Designing a minibinder against Centromere protein X

The target is Centromere protein X from Microbotryum, possibly a single domain of it.

Target sequence: MAIDSEHSPQFKEALIREIFLLQLSNKTKVNDASIALSSQYLRLLTTEAIHRAAEVAEKERALLSPEERRGPALLEVSHLEKVLSGLLLDL

Starting design: SESIREDIKNMKELLKALAAEAGLSDDEVEFLKNAESMAKSAFRLLGKFFAAEKRGEERPEGFSKREEKIGRELLKNFKEKMKDVLS

This is the structural model for those sequences.
Amino acid sequence: MAIDSEHSPQFKEALIREIFLLQLSNKTKVNDASIALSSQYLRLLTTEAIHRAAEVAEKERALLSPEERRGPALLEVSHLEKVLSGLLLDL
Amino acid sequence: SESIREDIKNMKELLKALAAEAGLSDDEVEFLKNAESMAKSAFRLLGKFFAAEKRGEERPEGFSKREEKIGRELLKNFKEKMKDVLS
Repeated sequence: MAIDSEHSPQFKEALIREIFLLQLSNKTKVNDASIALSSQYLRLLTTEAIHRAAEVAEKERALLSPEERRGPALLEVSHLEKVLSGLLLDL
Repeated sequence: SESIREDIKNMKELLKALAAEAGLSDDEVEFLKNAESMAKSAFRLLGKFFAAEKRGEERPEGFSKREEKIGRELLKNFKEKMKDVLS
């Protein structure tokens, strides 16, 4: 259980490069230091997005009847969707 | 989550401090713009893929093959991270 509890997957550098290619036009160079820092930045932002989404999921769970509140809140894709716009504004 | 929010703020302030120290090259300024733009692009794409999954679509309409590959990998990484963060 705990073996991977502190291990956070790094985004692959190839994925980060592909995302840059979607954004960048023809003349912008992206060096390796930019890729590494961007990977770390995206990892931090992803973790914050998950925590914000968990807060939304718990808020919604608290509105359920006692019979419907079984176990901890389940974090779903819809919860992340609700927090993404606010996260992007905070960038 | 509070320590993570602080880490994000510290990273943003590091980026701003690098930009504010006179003598940054054009490449260094572009690096700061690229990192922020990359993050916004990634989250916009992730949001579109989340919306498509919510509608039950395996192949979301309106995405190029490259965007689909990126969006699927982003969604996979987010689901894995959610399990790690909340377990």

All structures and changes in binding described here are computed, not measured.

Step 1. F31H changes a residue in the binder's second helix that rests against target S34. The mutation is predicted to be affinity-reducing. The histidine cannot be placed reliably, so its contacts are unknown, but a smaller, more polar ring may be a poor substitute for a hydrophobic one here. The starting design remains the running best.

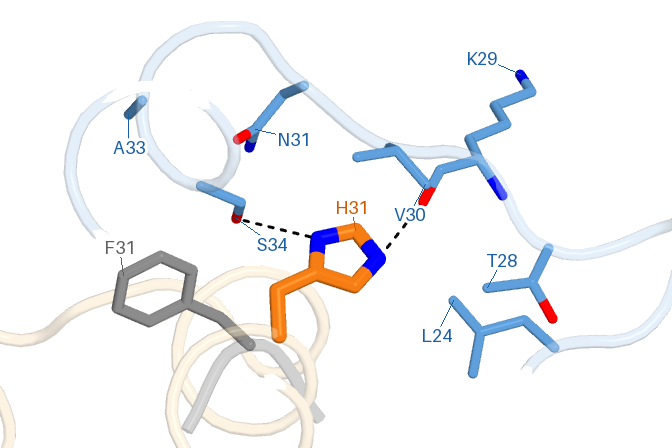
F31H among target residues including V30, N31, A33 and S34, with the old side chain in gray, the new one in orange and the target's residues in blue. The close-ups each come from a single predicted structure, whose polar contacts are dashed; the text counts only contacts that most of the models share.

Step 2. S37Q lengthens a serine in the second helix that only grazes target Q23. Versus the running best, this variant is probably an equally good binder. The glutamine finds no lasting partner, which suggests that its extra reach and amide group go unused. The mutation is not kept.

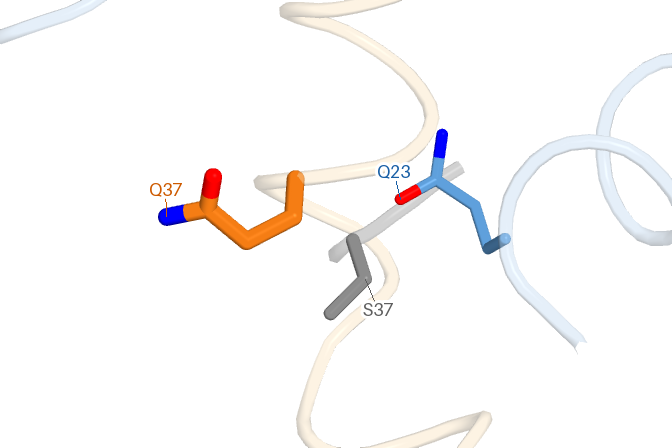
S37Q beside target Q23.

Step 3. I4V removes one carbon from a residue near the start of the first helix that touches target T47, E48 and H51. Carrying I4V, the modelled complex appears as stable as the running best. Valine still reaches T47 and E48, so the lost contact with H51 seems to matter little. Isoleucine stays.

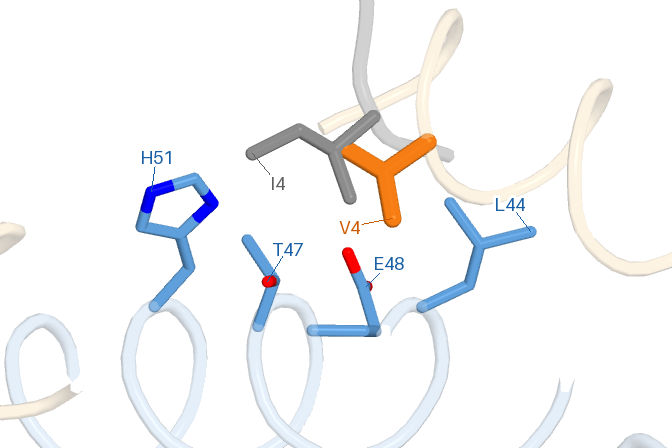
I4V with target L44, T47, E48 and H51.

Step 4. E67K reverses the charge of a residue in the third helix that lies against target L22. The prediction classes this mutation as affinity-enhancing. The lysine only brushes L22, while binder N77 gains a contact with target Q10 and a hydrogen bond to the backbone of target F11. Local packing does not explain the gain. One possibility is electrostatic: the neighboring binder residue R66 pairs with target E18, and a positive charge may suit that area better than a second acid. E67K is carried forward in the new running best.

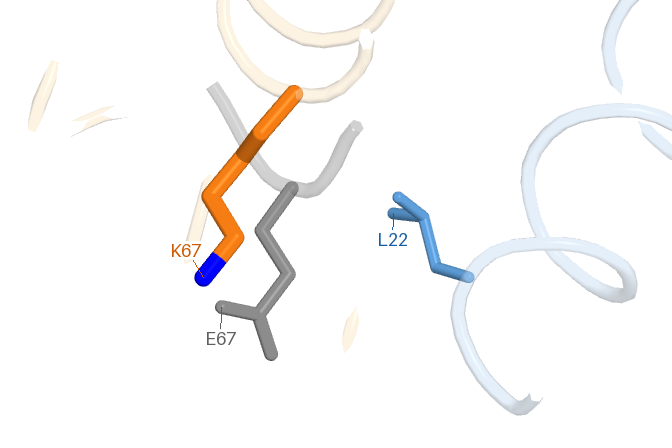
E67K next to target L22.

Step 5. F31I puts a branched aliphatic side chain in place of the phenylalanine, which in the running best touches target F20, V30 and S34. This variant is probably the weaker binder of the two. Isoleucine loses all three contacts and meets only target A33. Taken with step 1, this suggests that the site needs both size and hydrophobicity, as neither a polar ring nor a smaller nonpolar group replaces phenylalanine. F31 stays.

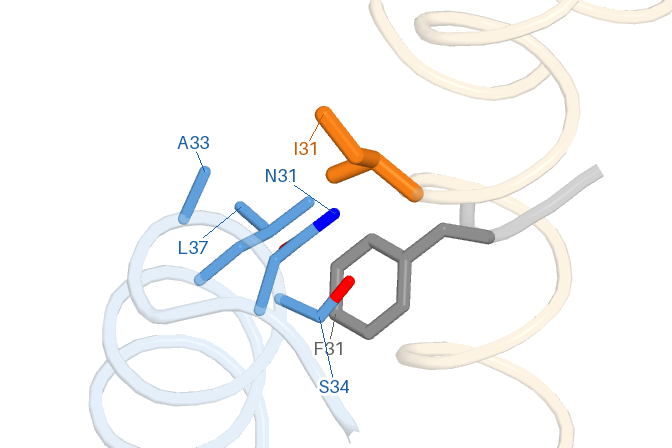
F31I with target N31, A33, S34 and L37, the old binder overlaid on the new pose.

Step 6. K81I replaces a lysine in the third helix that runs alongside target Q10, F11, T46 and I50. With K81I, the predicted complex appears more stable than the running best. Isoleucine keeps Q10 and F11 and trades the other two for target P9 and R43. A compact hydrophobic side chain probably fits against the proline and phenylalanine better, and it avoids holding a positive charge close to an arginine. The running best becomes E67K+K81I.

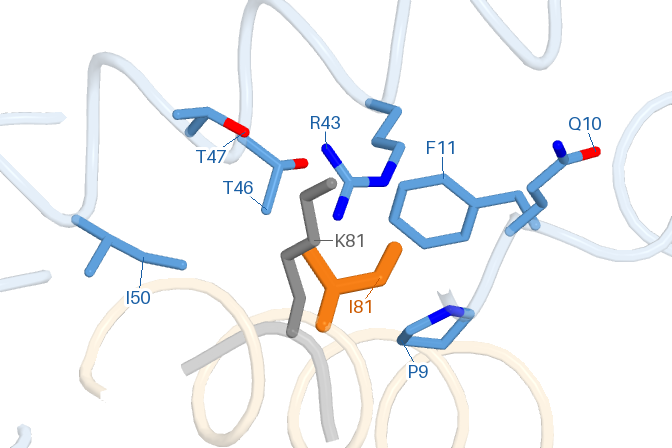
K81I among target P9, Q10, F11, R43, T46 and I50.

Step 7. N77L changes an asparagine in the third helix that hydrogen-bonds to the backbone of target Q10 and K12 and touches target F11 and L15. The computed effect is strongly affinity-reducing. Leucine contacts Q10 and F11, but although it is close to asparagine in size, its side chain cannot form hydrogen bonds. The likely cost is that backbone groups in this target loop lose their polar partner. The mutation is dropped.

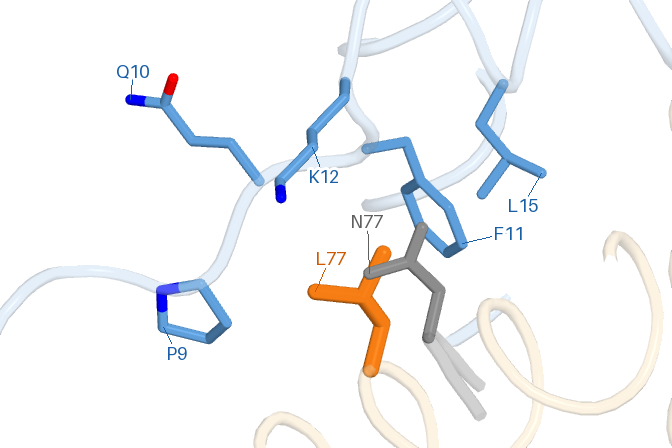
N77L against target P9, Q10, F11, K12 and L15.

Step 8. A35R puts a long, charged side chain in place of an alanine in the second helix that touches target Y41. Against the running best, the A35R variant is predicted to be the weaker binder. Arginine still meets Y41 but gains no other partner, and nearby contacts disappear: binder F31 loses target V30, and binder M38 loses target I16. The added bulk may prevent this helix from sitting as closely. Alanine stays.

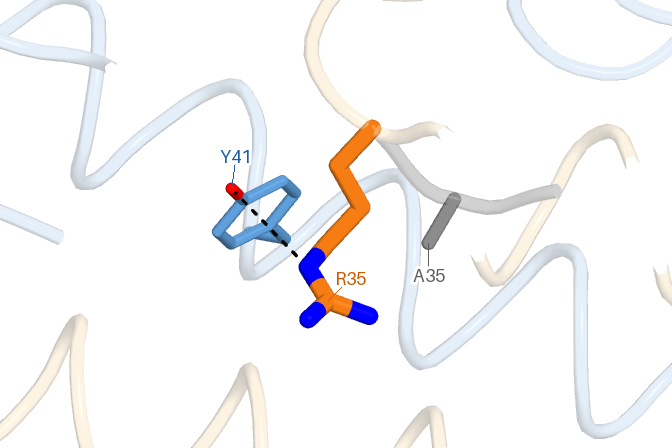
A35R beside target Y41.

Step 9. I8W enlarges a residue in the first helix that sits against target Y41 and L45. The modelled complex with I8W appears about as stable as the running best. Tryptophan keeps L45 and exchanges Y41 for target L44 and E48, while binder R5 moves its salt bridge from target D90 to E48 and E55. This part of the interface seems able to rearrange around a large ring without a net benefit. The mutation is not adopted.

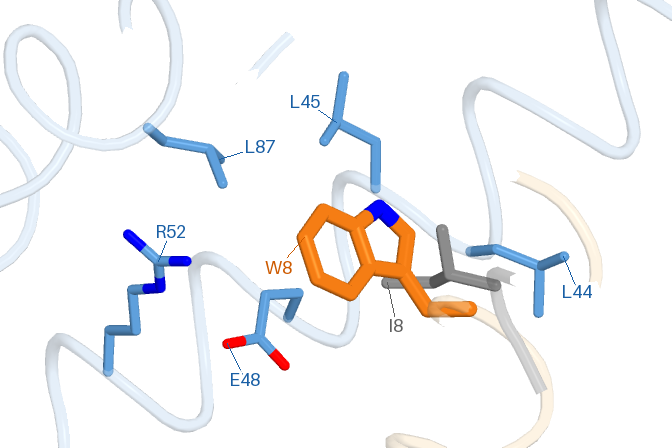
I8W with target L44, L45, E48, R52 and L87, the old binder superimposed on the new pose.

Step 10. M38Y replaces a methionine in the second helix that nestles among target I16, I19, F20 and S38. It is classed as sharply affinity-reducing in the prediction. Tyrosine keeps only I19 and F20, and binder F31 and F43 each lose a contact too. A flexible methionine can follow the shape of a mostly hydrophobic pocket, whereas a rigid ring with a polar tip probably cannot. M38 stays.

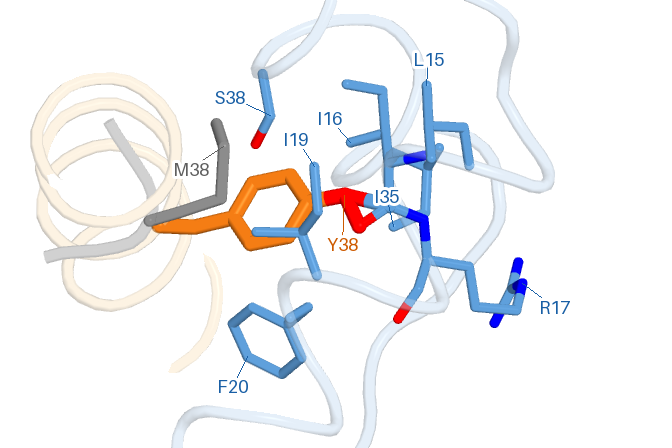
M38Y among target residues including I16, I19, F20 and S38.

Step 11. E28K reverses the charge of a glutamate in the second helix that touches and hydrogen-bonds to target N31. Versus the running best, the E28K variant is probably the stronger binder. The lysine has no persistent contact with the target. Elsewhere, binder M82 gains target L80 and binder F31 loses target V30. These contacts do not account for the improvement, though a longer-range effect of charge is possible. The running best becomes E28K+E67K+K81I.

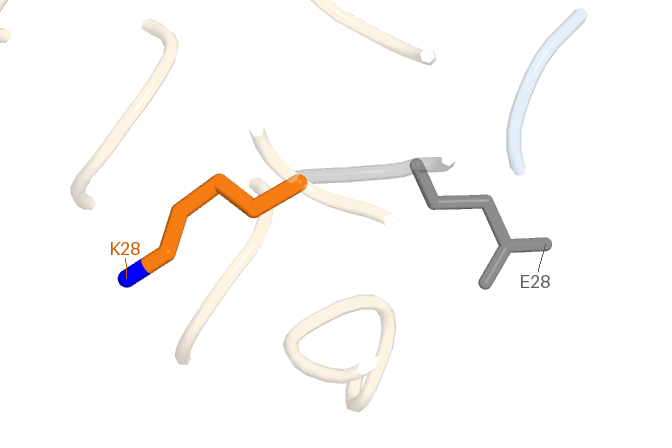
E28K, with the old binder overlaid on the new pose and no target residue near enough to draw.

Step 12. D84E lengthens an acidic residue late in the third helix that touches target P9 and forms a salt bridge with target R43. Carrying D84E, the complex is predicted to be as stable as the running best. Glutamate keeps both interactions, so the long, flexible arginine can apparently pair with an acid of either length. Aspartate is retained.

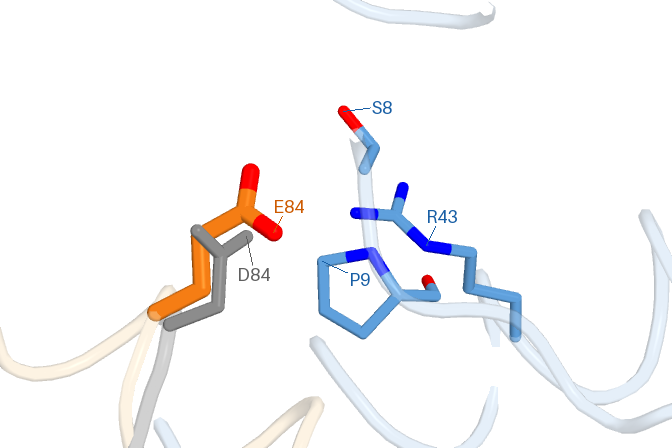
D84E with target S8, P9 and R43.

Step 13. N77Q adds one carbon to the asparagine that hydrogen-bonds to the backbone of target Q10 and K12 and lies against target F11 and L15. The mutation is computed to be affinity-neutral. Glutamine loses the bond to Q10 but keeps the one to K12, along with the F11 and L15 contacts. Set beside the leucine of step 7, this suggests that an amide able to bond to the loop's backbone matters more than exact length. N77 stays.

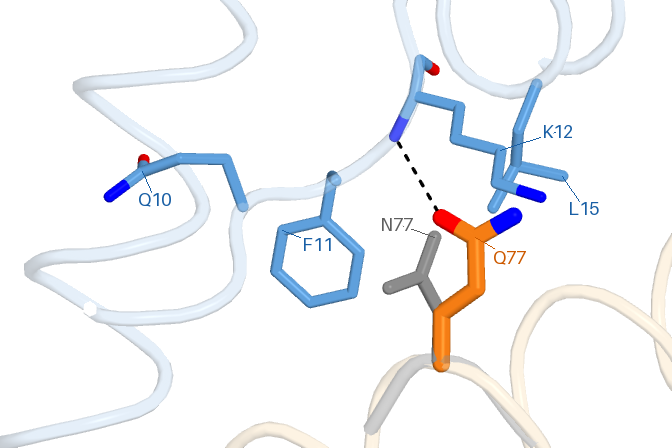
N77Q against target Q10, F11, K12 and L15.

Step 14. K40R exchanges one basic residue for another in the second helix, where the lysine lies along target L88 and L91 at the end of the target chain. The variant is expected to bind about as well as the running best. Arginine keeps both contacts and adds hydrogen bonds to the backbone of both leucines. Such bonds may be worth little near a chain end, where water can probably satisfy the same groups. The mutation is not kept.

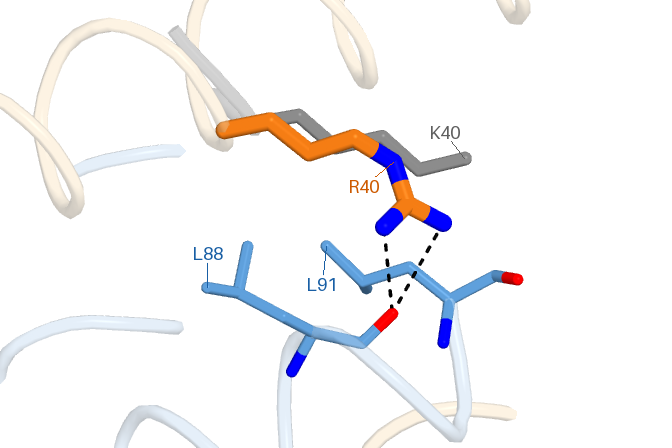
K40R beside target L88 and L91.

Step 15. I81Y puts an aromatic ring in place of the isoleucine from step 6, which touches target P9, Q10, F11 and R43. With I81Y, the modelled complex appears far less stable than the running best. The tyrosine's position is too uncertain to assign contacts. A plausible reading is that the space between the target's loop and helix suits a compact nonpolar group, and that tyrosine is too bulky or too polar at its tip. I81 stays.

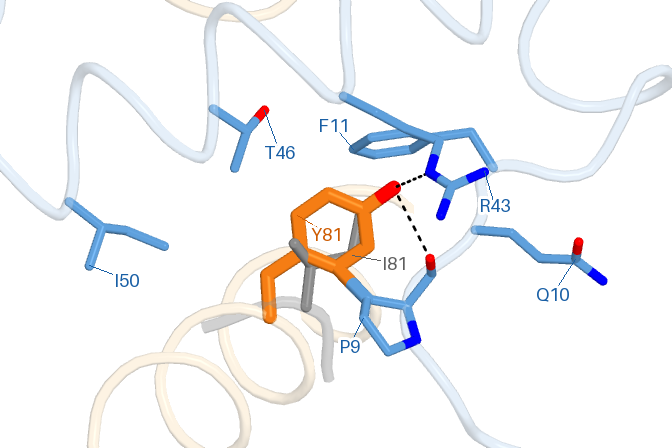
I81Y among target P9, Q10, F11, R43, T46 and I50.

Step 16. F43M replaces a phenylalanine in the second helix that is surrounded by target L42, L45, L84, L87 and L88. Its predicted classification is affinity-reducing. Methionine reaches only L84 and L87. It is still hydrophobic, but its slender chain probably leaves part of this broad, leucine-lined pocket empty. The mutation is dropped.

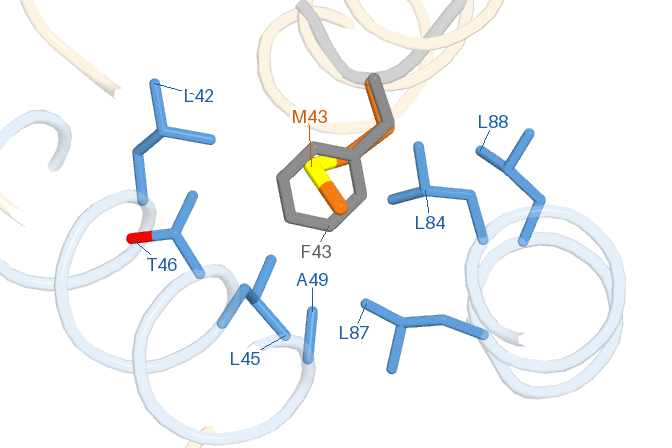
F43M among target L42, L45, L84, L87 and L88.

Step 17. S3E adds a negative charge near the start of the first helix, where the serine has no regular contact with the target. Compared with the running best, S3E probably gives the weaker binder. Glutamate makes no lasting contact either, and scattered gains and losses elsewhere offer no clear explanation. An unfavorable charge effect would agree with steps 4 and 11, but this is only an inference. Serine stays.

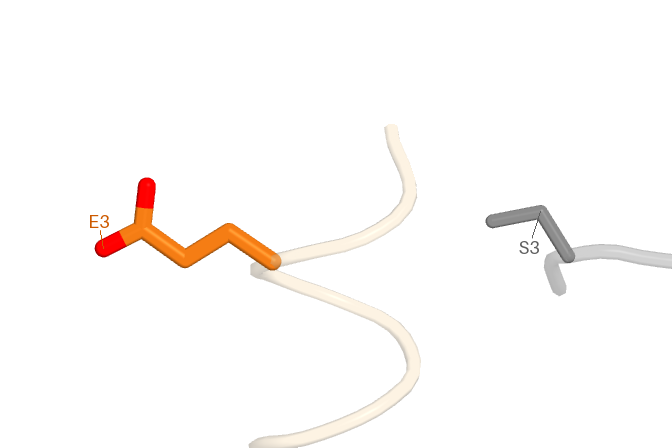
S3E, with the old binder superimposed on the new pose and no target residue close enough to show.

The best design overall is E28K+E67K+K81I. It is predicted to bind much better than the starting design, and its interface is modelled with confidence.

Final design: SESIREDIKNMKELLKALAAEAGLSDDKVEFLKNAESMAKSAFRLLGKFFAAEKRGEERPEGFSKRKEKIGRELLKNFKEIMKDVLS

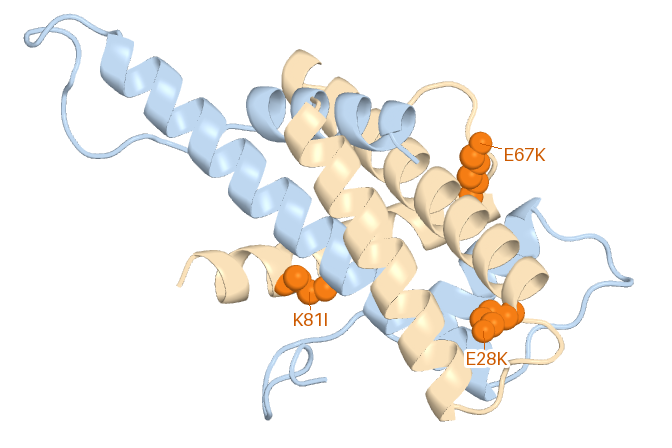
The whole final complex, with the target in pale blue, the binder in pale orange and the side chains that differ from the start as orange spheres.

For this target, the predictions favor hydrophobic side chains matched closely to the shape of each site. Binder position 43 does best with phenylalanine in the target's leucine pocket, and position 31 with phenylalanine near target S34. Position 38 favors a flexible methionine against target I16, I19 and F20, and position 81 a compact isoleucine against target P9 and F11. Binder F50, L74, F78, M82, V85 and L86 extend the modelled hydrophobic interface, but their importance is untested.

Among the polar contacts, the predictions most clearly favor an amide at binder position 77, either asparagine or glutamine, bonded to the backbone of the target loop around K12. Either acid at position 84 serves to pair with target R43. At the margins, lysine is preferred to glutamate at positions 28 and 67, although neither lysine makes a substantial contact. Positions 4, 8, 37 and 40 tolerate the substitutions tried without benefiting from them.

The changes with the largest predicted costs are tyrosine at binder position 38 or 81 and leucine at 77. The predictions also argue against smaller side chains at 31 and 43, arginine in place of the alanine at 35, and glutamate at 3.